# Fitting a nanobody to an ArsR/SmtB family metalloregulator

A surface that mixes acidic side chains with small nonpolar patches poses a double problem: a binder must cover the hydrocarbon while compensating the polar groups for the water they lose. The site studied here, spread over helices, loops and strands, belonged to a metalloregulator ArsR/SmtB family transcription factor from Mesorhizobium sp. INR15.

Target sequence: MNYARKRIAEIKEDRRKAISRDVSVPKCAAILTALAHPTRLLMMVYLLEGDATVADLLANVGGSRSGLSQHLKEMREIGLIDSRSEGTWRIYFCNSNEARIIVRWLEKLADQGKILQNSFIS

Starting nanobody (VHH, 116 residues): EVQLVESGGGQVETGGSLRLSCQASGSLSILNLMAWFRQRPGKEREFVATIKIKSGSTTYGSSVKGRFTISRDNAKSTVYLQMNSLKPEDTAVYYCYASRRPYSSWGQGTQVTVSS

A model of the two together, with the target as the first chain:
Amino acid sequence: MNYARKRIAEIKEDRRKAISRDVSVPKCAAILTALAHPTRLLMMVYLLEGDATVADLLANVGGSRSGLSQHLKEMREIGLIDSRSEGTWRIYFCNSNEARIIVRWLEKLADQGKILQNSFIS
Amino acid sequence: EVQLVESGGGQVETGGSLRLSCQASGSLSILNLMAWFRQRPGKEREFVATIKIKSGSTTYGSSVKGRFTISRDNAKSTVYLQMNSLKPEDTAVYYCYASRRPYSSWGQGTQVTVSS
Repeated sequence: MNYARKRIAEIKEDRRKAISRDVSVPKCAAILTALAHPTRLLMMVYLLEGDATVADLLANVGGSRSGLSQHLKEMREIGLIDSRSEGTWRIYFCNSNEARIIVRWLEKLADQGKILQNSFIS
Repeated sequence: EVQLVESGGGQVETGGSLRLSCQASGSLSILNLMAWFRQRPGKEREFVATIKIKSGSTTYGSSVKGRFTISRDNAKSTVYLQMNSLKPEDTAVYYCYASRRPYSSWGQGTQVTVSS
């Protein structure tokens, strides 16, 4: 291997690592922070199955309409979800491929009993 | 659009029971879920109980868990809310809700009054 080829590969690897840390780490932290609430996590699980209205989300995760509206605002501000108007309906959907991957992976781990949890068995 | 018709509301004494019914205008199989909501006097509409149509899984609001049971009859396209151990705080208009994602439908509501 000649020195020039080895040096070029090192420079590309350094650039990739630097870009990943600067861009992806803060974004990953924001996504994890937004998902670090039982209600918002359940809302994401439901939205990955299909788009939904606020009433549909309430029927799945419970709580008050005002509380759920606050969660929707927070998730939308970070970019996890967005909404569209169809007639009189406001329809929400997942708008983050990164959040989709994280939530799907968490679902797989939970199904396999690999997520840390209380020692209770129900 | 799915049409929903509630019935079974009325007046009952504290500790009593009622069963609400909600008949859908078509097969339940086209729906993702059906649910009951209620609106107590001076309060916003709140979640009571849900049944997911395909899986049959159920979820309840914390104030009714253990006292209310949601169930369904697919042949009659009907969902029920069995309400036991009723309290004055359960006085509300109860609404049937159906989701055929991403759209939803509401019933007109049925009054439940629990007297002391």

All structures were predicted, and every verdict on binding came from computed assessments of their interfaces rather than from measurement. Each variant carried one substitution in the template, meaning the best design up to that point. Residues are numbered sequentially along each chain, not by an antibody scheme.

## 1. L33S

L33S, in the binder's CDR1, was predicted to disfavor binding. Leucine had rested against target A59, whereas serine only grazed target N60, and binder T50 lost its hydrogen bond to the A59 backbone. Serine was probably too small and polar to cover this patch of helix.

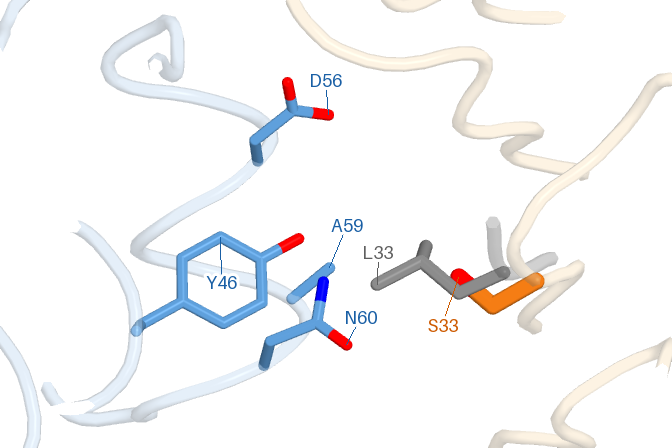
L33S beside target Y46, D56, A59 and N60, with the old side chain in gray, the new one in orange and target residues in blue. The close-ups each come from a single predicted structure, whose polar contacts are dashed; the text goes by what most predictions agree on, which may be fewer bonds.

## 2. R101L

Against the template, R101L in CDR3 gave far weaker predicted binding. Arginine had hydrogen-bonded to the backbone of target Y46, G50 and D51, lain against Y46 and G50, and formed a salt bridge with target E49. A leucine side chain can make none of these polar interactions, and the variant could not be placed reliably on the target.

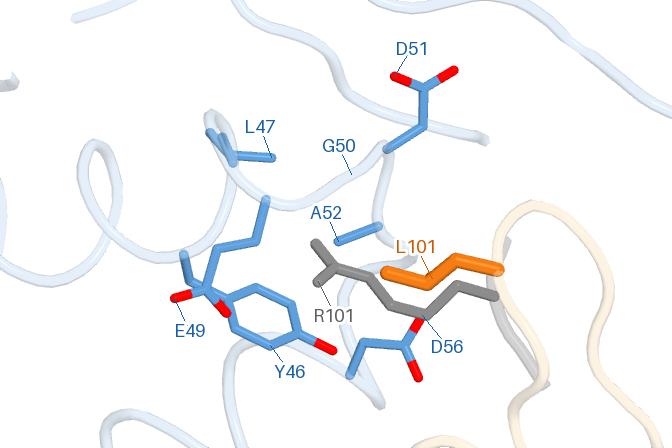
R101L with target Y46, E49, G50, D51 and their neighbors.

## 3. Y97P

The computed result of Y97P in CDR3 was strongly negative for binding. Tyrosine had contacted target A55 and D56 and hydrogen-bonded to the D56 backbone. With proline, no dependable binding geometry emerged. Loss of the phenolic ring, distortion of the binder's backbone, or both may have been responsible.

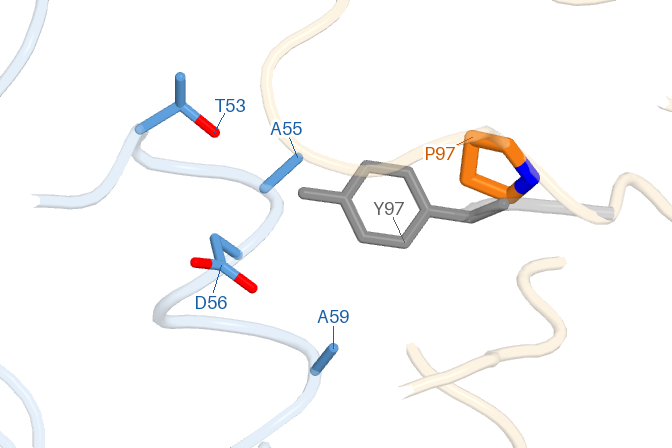
Y97P laid onto the template's pose, near target T53, A55, D56 and A59.

## 4. K52R

The predicted outcome of K52R in CDR2 was no real change in binding. Lysine had only brushed target N60, while arginine formed a hydrogen bond with it. The new bond may have done little more than replace bonds to water, and the starting design remained the template.

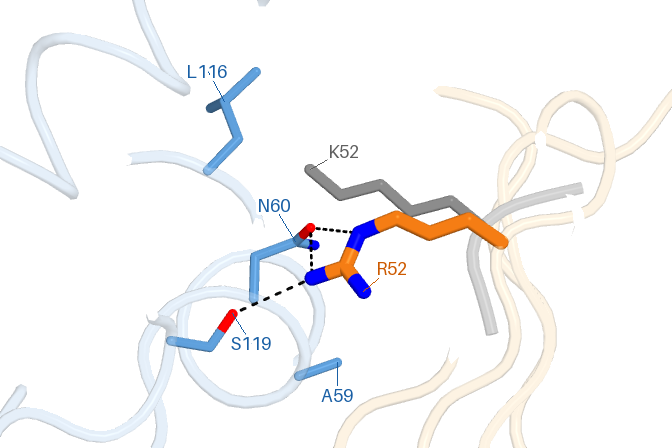
K52R with target A59, N60, L116 and S119.

## 5. P102S

The modelled effect of P102S on binding was severely detrimental. This CDR3 proline had sat against target D51 and I91, touching both a loop and a strand. The serine variant had no trustworthy placement, suggesting that the ring supplied a close fit, a restraint on CDR3, or both.

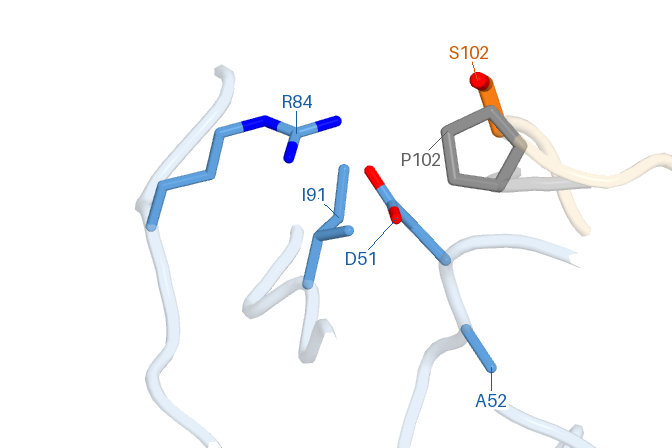
P102S laid onto the template's pose, near target D51, A52, R84 and I91.

## 6. K52Q

K52Q, in CDR2, was predicted to favor binding, and this variant became the template. Glutamine turned lysine's glancing contact with target N60 into a hydrogen bond. Elsewhere, binder S104 gained backbone and side-chain hydrogen bonds to target W89, while binder L33 and F37 lost packing against target A59, as did binder Y97 against target D56.

Arginine had also bonded to N60 without benefit, so that bond alone did not explain the gain. The neutral amide may have been cheaper to desolvate, or the new bonds to W89 may have mattered more.

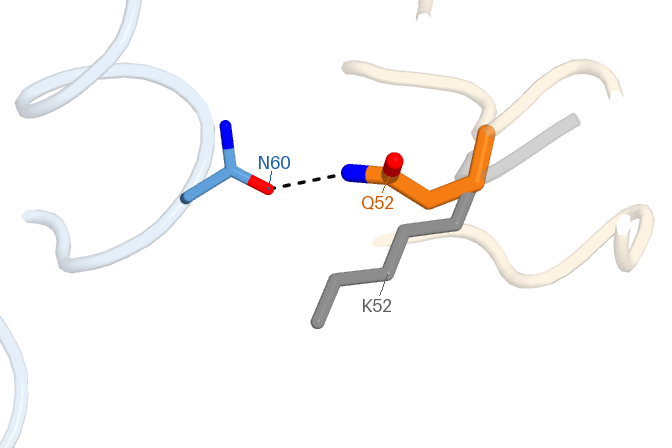
K52Q beside target N60.

## 7. L33F

Compared with the new template, L33F gave far stronger predicted binding. Leucine by now only skimmed target Y46, A59 and N60, whereas phenylalanine packed against D56 and A59. Binder E44 also gained a hydrogen bond to the backbone of target R65. The broad ring plausibly reached helix surface that leucine covered poorly. The template thereafter carried both K52Q and L33F.

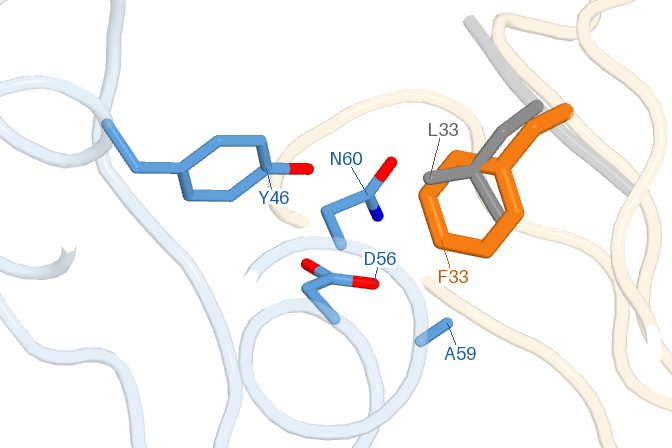
L33F with target Y46, D56, A59 and N60.

## 8. Y103L

Computed against the template, Y103L in CDR3 was negative for binding. Tyrosine had lain across E86, W89 and I91 on the target's strands and hydrogen-bonded to E86. Leucine kept only a marginal contact with E86. New packing by binder Y97 on target D56 and W89, and by binder S104 on W89, apparently did not make up for the missing ring and hydroxyl.

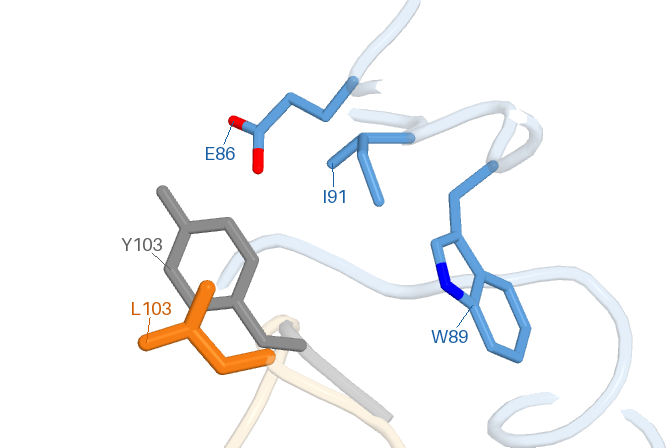
Y103L with target E86, W89 and I91.

## 9. P102I

The outcome of P102I was a large predicted loss of binding. Proline's contacts with target D51 and I91 gave way to an uncertain binding geometry. Since nonpolar isoleucine fared much as serine had, proline's particular shape or backbone constraint seemed more important than hydrophobicity.

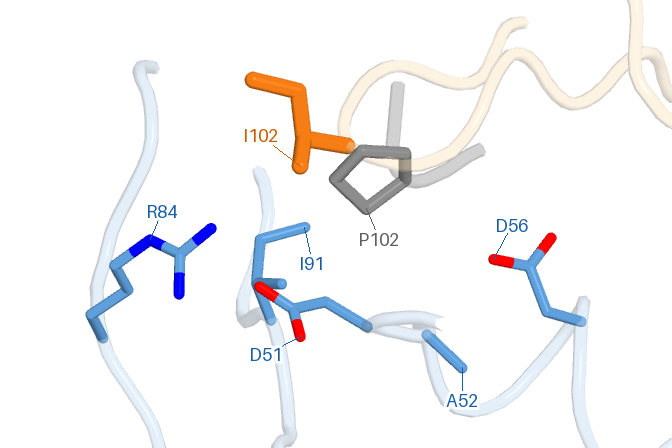
P102I with target D51, A52, D56, R84 and I91.

## 10. Y97H

The effect of Y97H on predicted binding was strongly detrimental. In this template, tyrosine touched target A55 and hydrogen-bonded to target T53 and D56. Histidine preserved the A55 contact but made neither bond, and binder E44 lost its bond to the target R65 backbone. The shorter side chain probably could not reach the partners of tyrosine's hydroxyl.

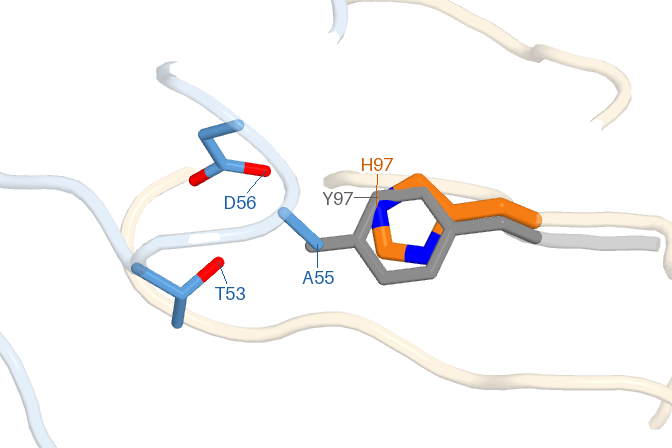
Y97H with target T53, A55 and D56.

## 11. R101H

Relative to the template, R101H was modelled as binding far more weakly. Arginine had still bonded to the backbone of target Y46, G50 and D51, but the histidine variant found no well-defined position. Although histidine can donate hydrogen bonds, it presumably lacked the length and the spread of donors needed to engage several carbonyls at once.

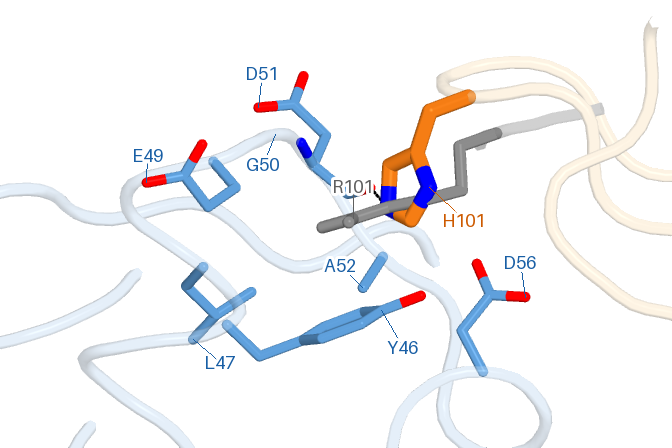
R101H with target Y46, E49, G50, D51 and their neighbors.

## 12. P102R

The computed result of P102R was strongly negative for binding. Proline's fit against target D51 and I91 was exchanged for a complex too uncertain to interpret. Arginine might seem a natural partner for the acidic D51, but any attraction apparently could not replace the compact, rigid ring.

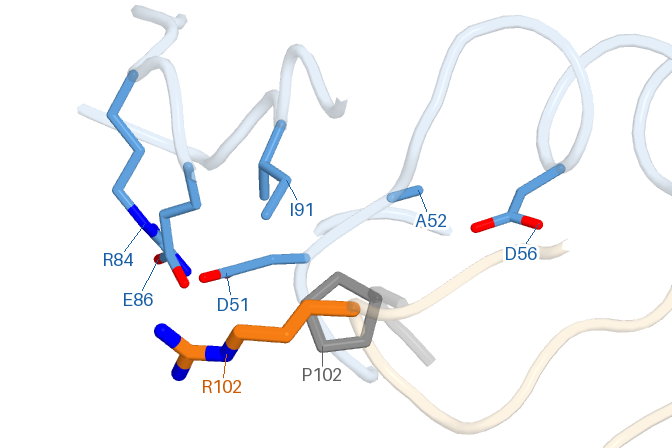
P102R laid onto the template's pose, near target D51, R84, E86, I91 and their neighbors.

## 13. Y103R

The predicted outcome of Y103R was a loss of binding. Tyrosine had engaged target E86, W89 and I91, whereas arginine held no consistent contact, even with the oppositely charged E86. Binder P102 gained packing on target A52, and binder S104 and W106 on W89, but S104 lost its backbone hydrogen bond to W89. This patch seemed to reward a flat ring more than a complementary charge.

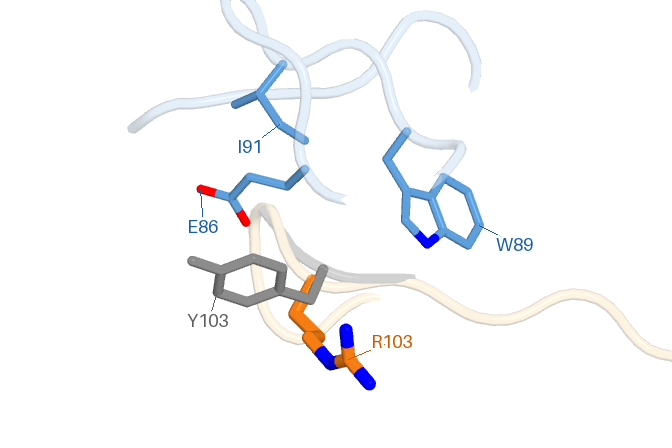
Y103R with target E86, W89 and I91.

## 14. Y103S

The modelled effect of Y103S on binding was detrimental. Serine retained none of tyrosine's contacts with target E86, W89 and I91. Binder Y97, S104 and W106 settled against W89, although the S104 backbone bond to it disappeared. Such repacking may explain why substitutions at binder position 103 cost less than those at 101 or 102.

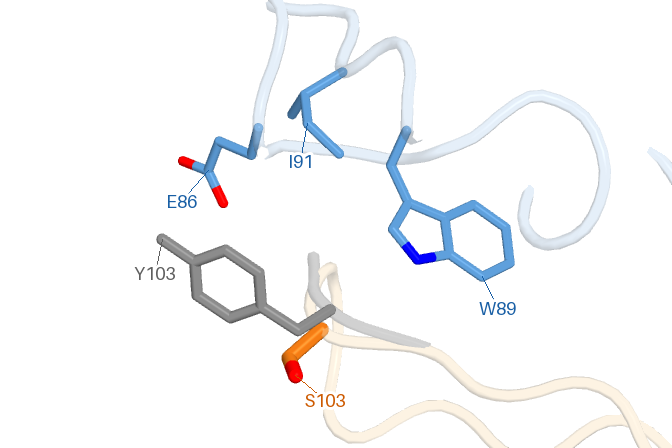
Y103S with target E86, W89 and I91.

## 15. F33R

F33R, in CDR1, was predicted to disfavor binding heavily. Phenylalanine had covered target D56 and A59, while the arginine variant could not be positioned with confidence despite the charge on D56. Together with the serine and leucine results, this suggested a need for bulk that was also nonpolar.

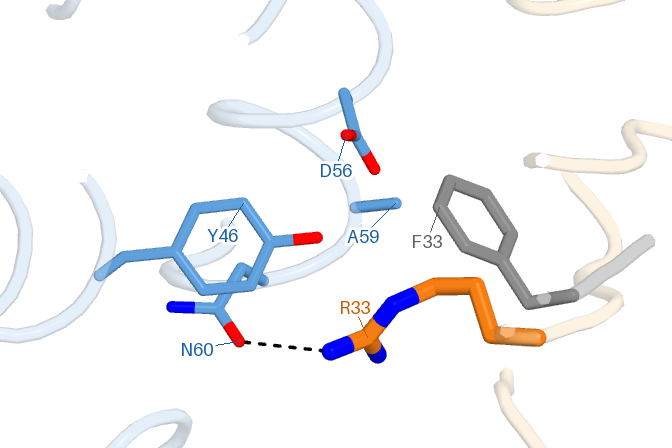
F33R with target Y46, D56, A59 and N60.

## 16. R101L

Against the template carrying K52Q and L33F, R101L again gave far weaker predicted binding. This time the complex was interpretable: leucine abandoned arginine's bonds to the backbone of target Y46, G50 and D51 and lay against target D51 and I91. Binder P102 lost those same two contacts, as though displaced by its neighbor. Binder E44 also lost its bond to target R65, and added packing by binder Y97 and W106 did not compensate.

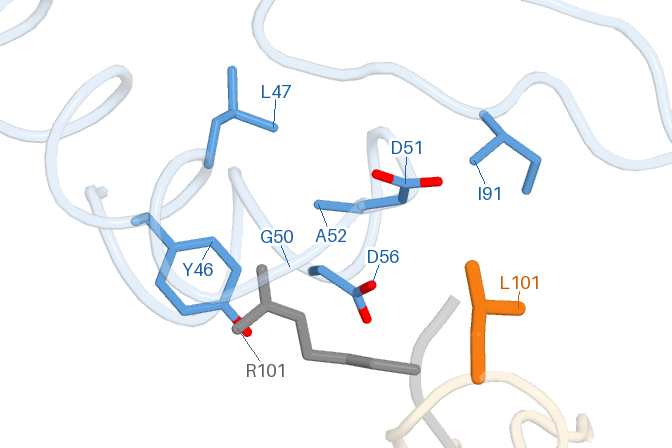
R101L with target Y46, G50, D51, I91 and their neighbors.

## 17. T50Q

Computed against the template, T50Q in CDR2 was flat for binding. Threonine had scarcely reached target A59, whereas glutamine hydrogen-bonded to the A59 backbone and to target N60. The contacts did not explain the lack of gain, though ordering and desolvating a longer side chain may have offset the bonds. The template kept threonine.

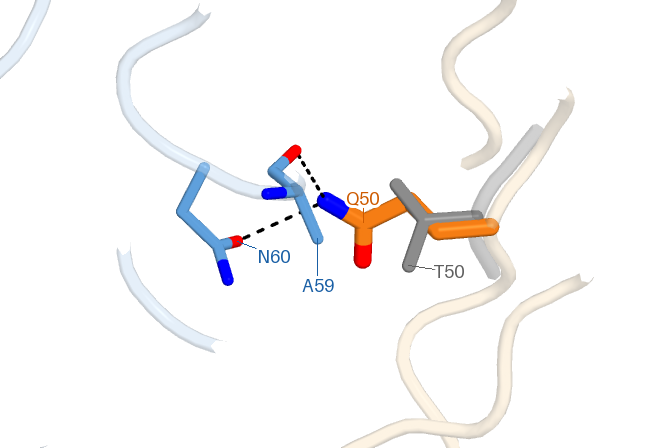
T50Q with target A59 and N60.

## 18. S104V

The outcome of S104V in CDR3 was a predicted loss of binding. Serine's backbone and side-chain hydrogen bonds to target W89 were traded for packing on target T53 and W89. Binder F33, T50 and W106 also gained packing, but binder Y103 lost its hold on target E86, and binder E44 its bond to target R65. The added surface contact appeared to be worth less than the polar interactions it displaced.

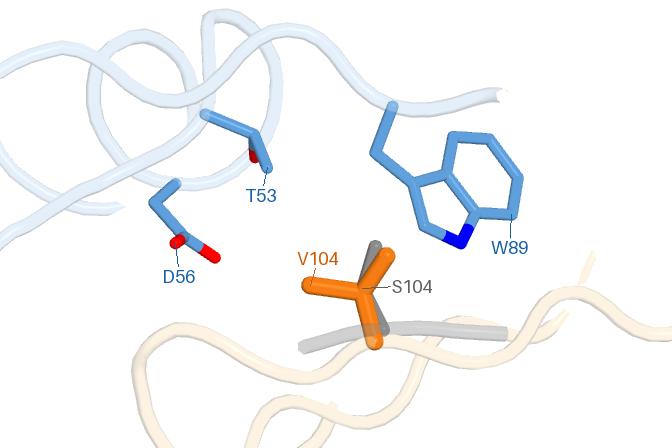
S104V with target T53, D56 and W89.

## 19. S99P

The effect of S99P on predicted binding was severely detrimental. This CDR3 serine had hydrogen-bonded to target D56, and the proline variant yielded no reliable arrangement on the target. Proline removes the hydroxyl and also restricts the backbone, so either the lost bond or an altered loop could have been the cause.

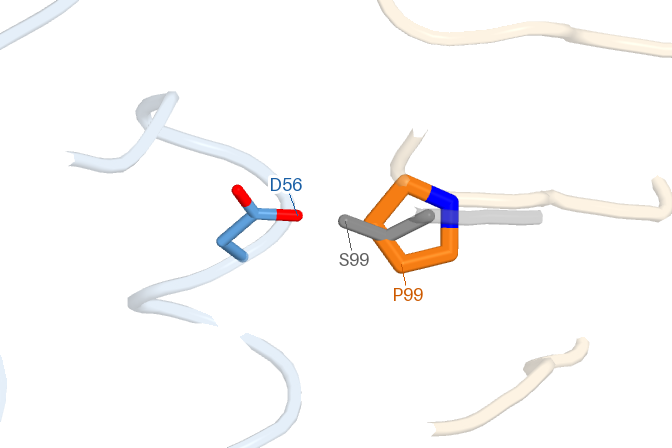
S99P laid onto the template's pose, beside target D56.

## The final design

The best design was variant 7, which combined K52Q with L33F. Its predicted binding was far better than that of the starting nanobody, and its interface was modelled with confidence.

Final sequence: EVQLVESGGGQVETGGSLRLSCQASGSLSILNFMAWFRQRPGKEREFVATIQIKSGSTTYGSSVKGRFTISRDNAKSTVYLQMNSLKPEDTAVYYCYASRRPYSSWGQGTQVTVSS

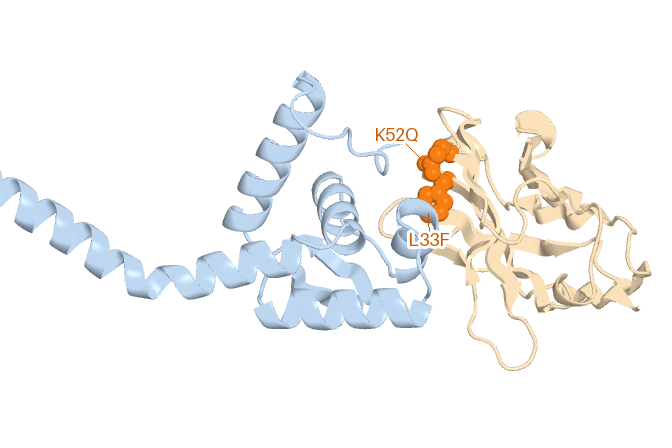
The final complex, with the target in pale blue, the binder in pale orange and the substituted binder side chains F33 and Q52 as orange spheres.

## What the target asked of a binder

The predictions favored an interface carried largely by CDR3. Binder R101 offered a long side chain with several donors to the backbone of target Y46, G50 and D51, and binder P102 set a compact ring against target D51 and I91. Binder Y97 and S99 presented hydroxyls to target D56, with Y97 also reaching target T53. Every substitution tried at these four positions brought a large predicted loss. At the target's strands, the models preferred tyrosine at binder position 103 and a small hydrogen-bonding residue at 104, with milder penalties for replacement.

The computed gains came opposite the target helix bearing D56, A59 and N60, from a nonpolar aromatic ring at binder position 33 and a neutral amide at 52. Binder framework residues F37, E44, F47 and W106 also contacted the target but were never varied.

The predictions argued against introducing proline at binder position 97 or 99, trading CDR3 hydrogen bonds for aliphatic packing, and replacing the rings at 33, 102 or 103 with arginine merely because an acid lay nearby. An extra hydrogen bond to target N60 was not in itself enough to improve predicted binding.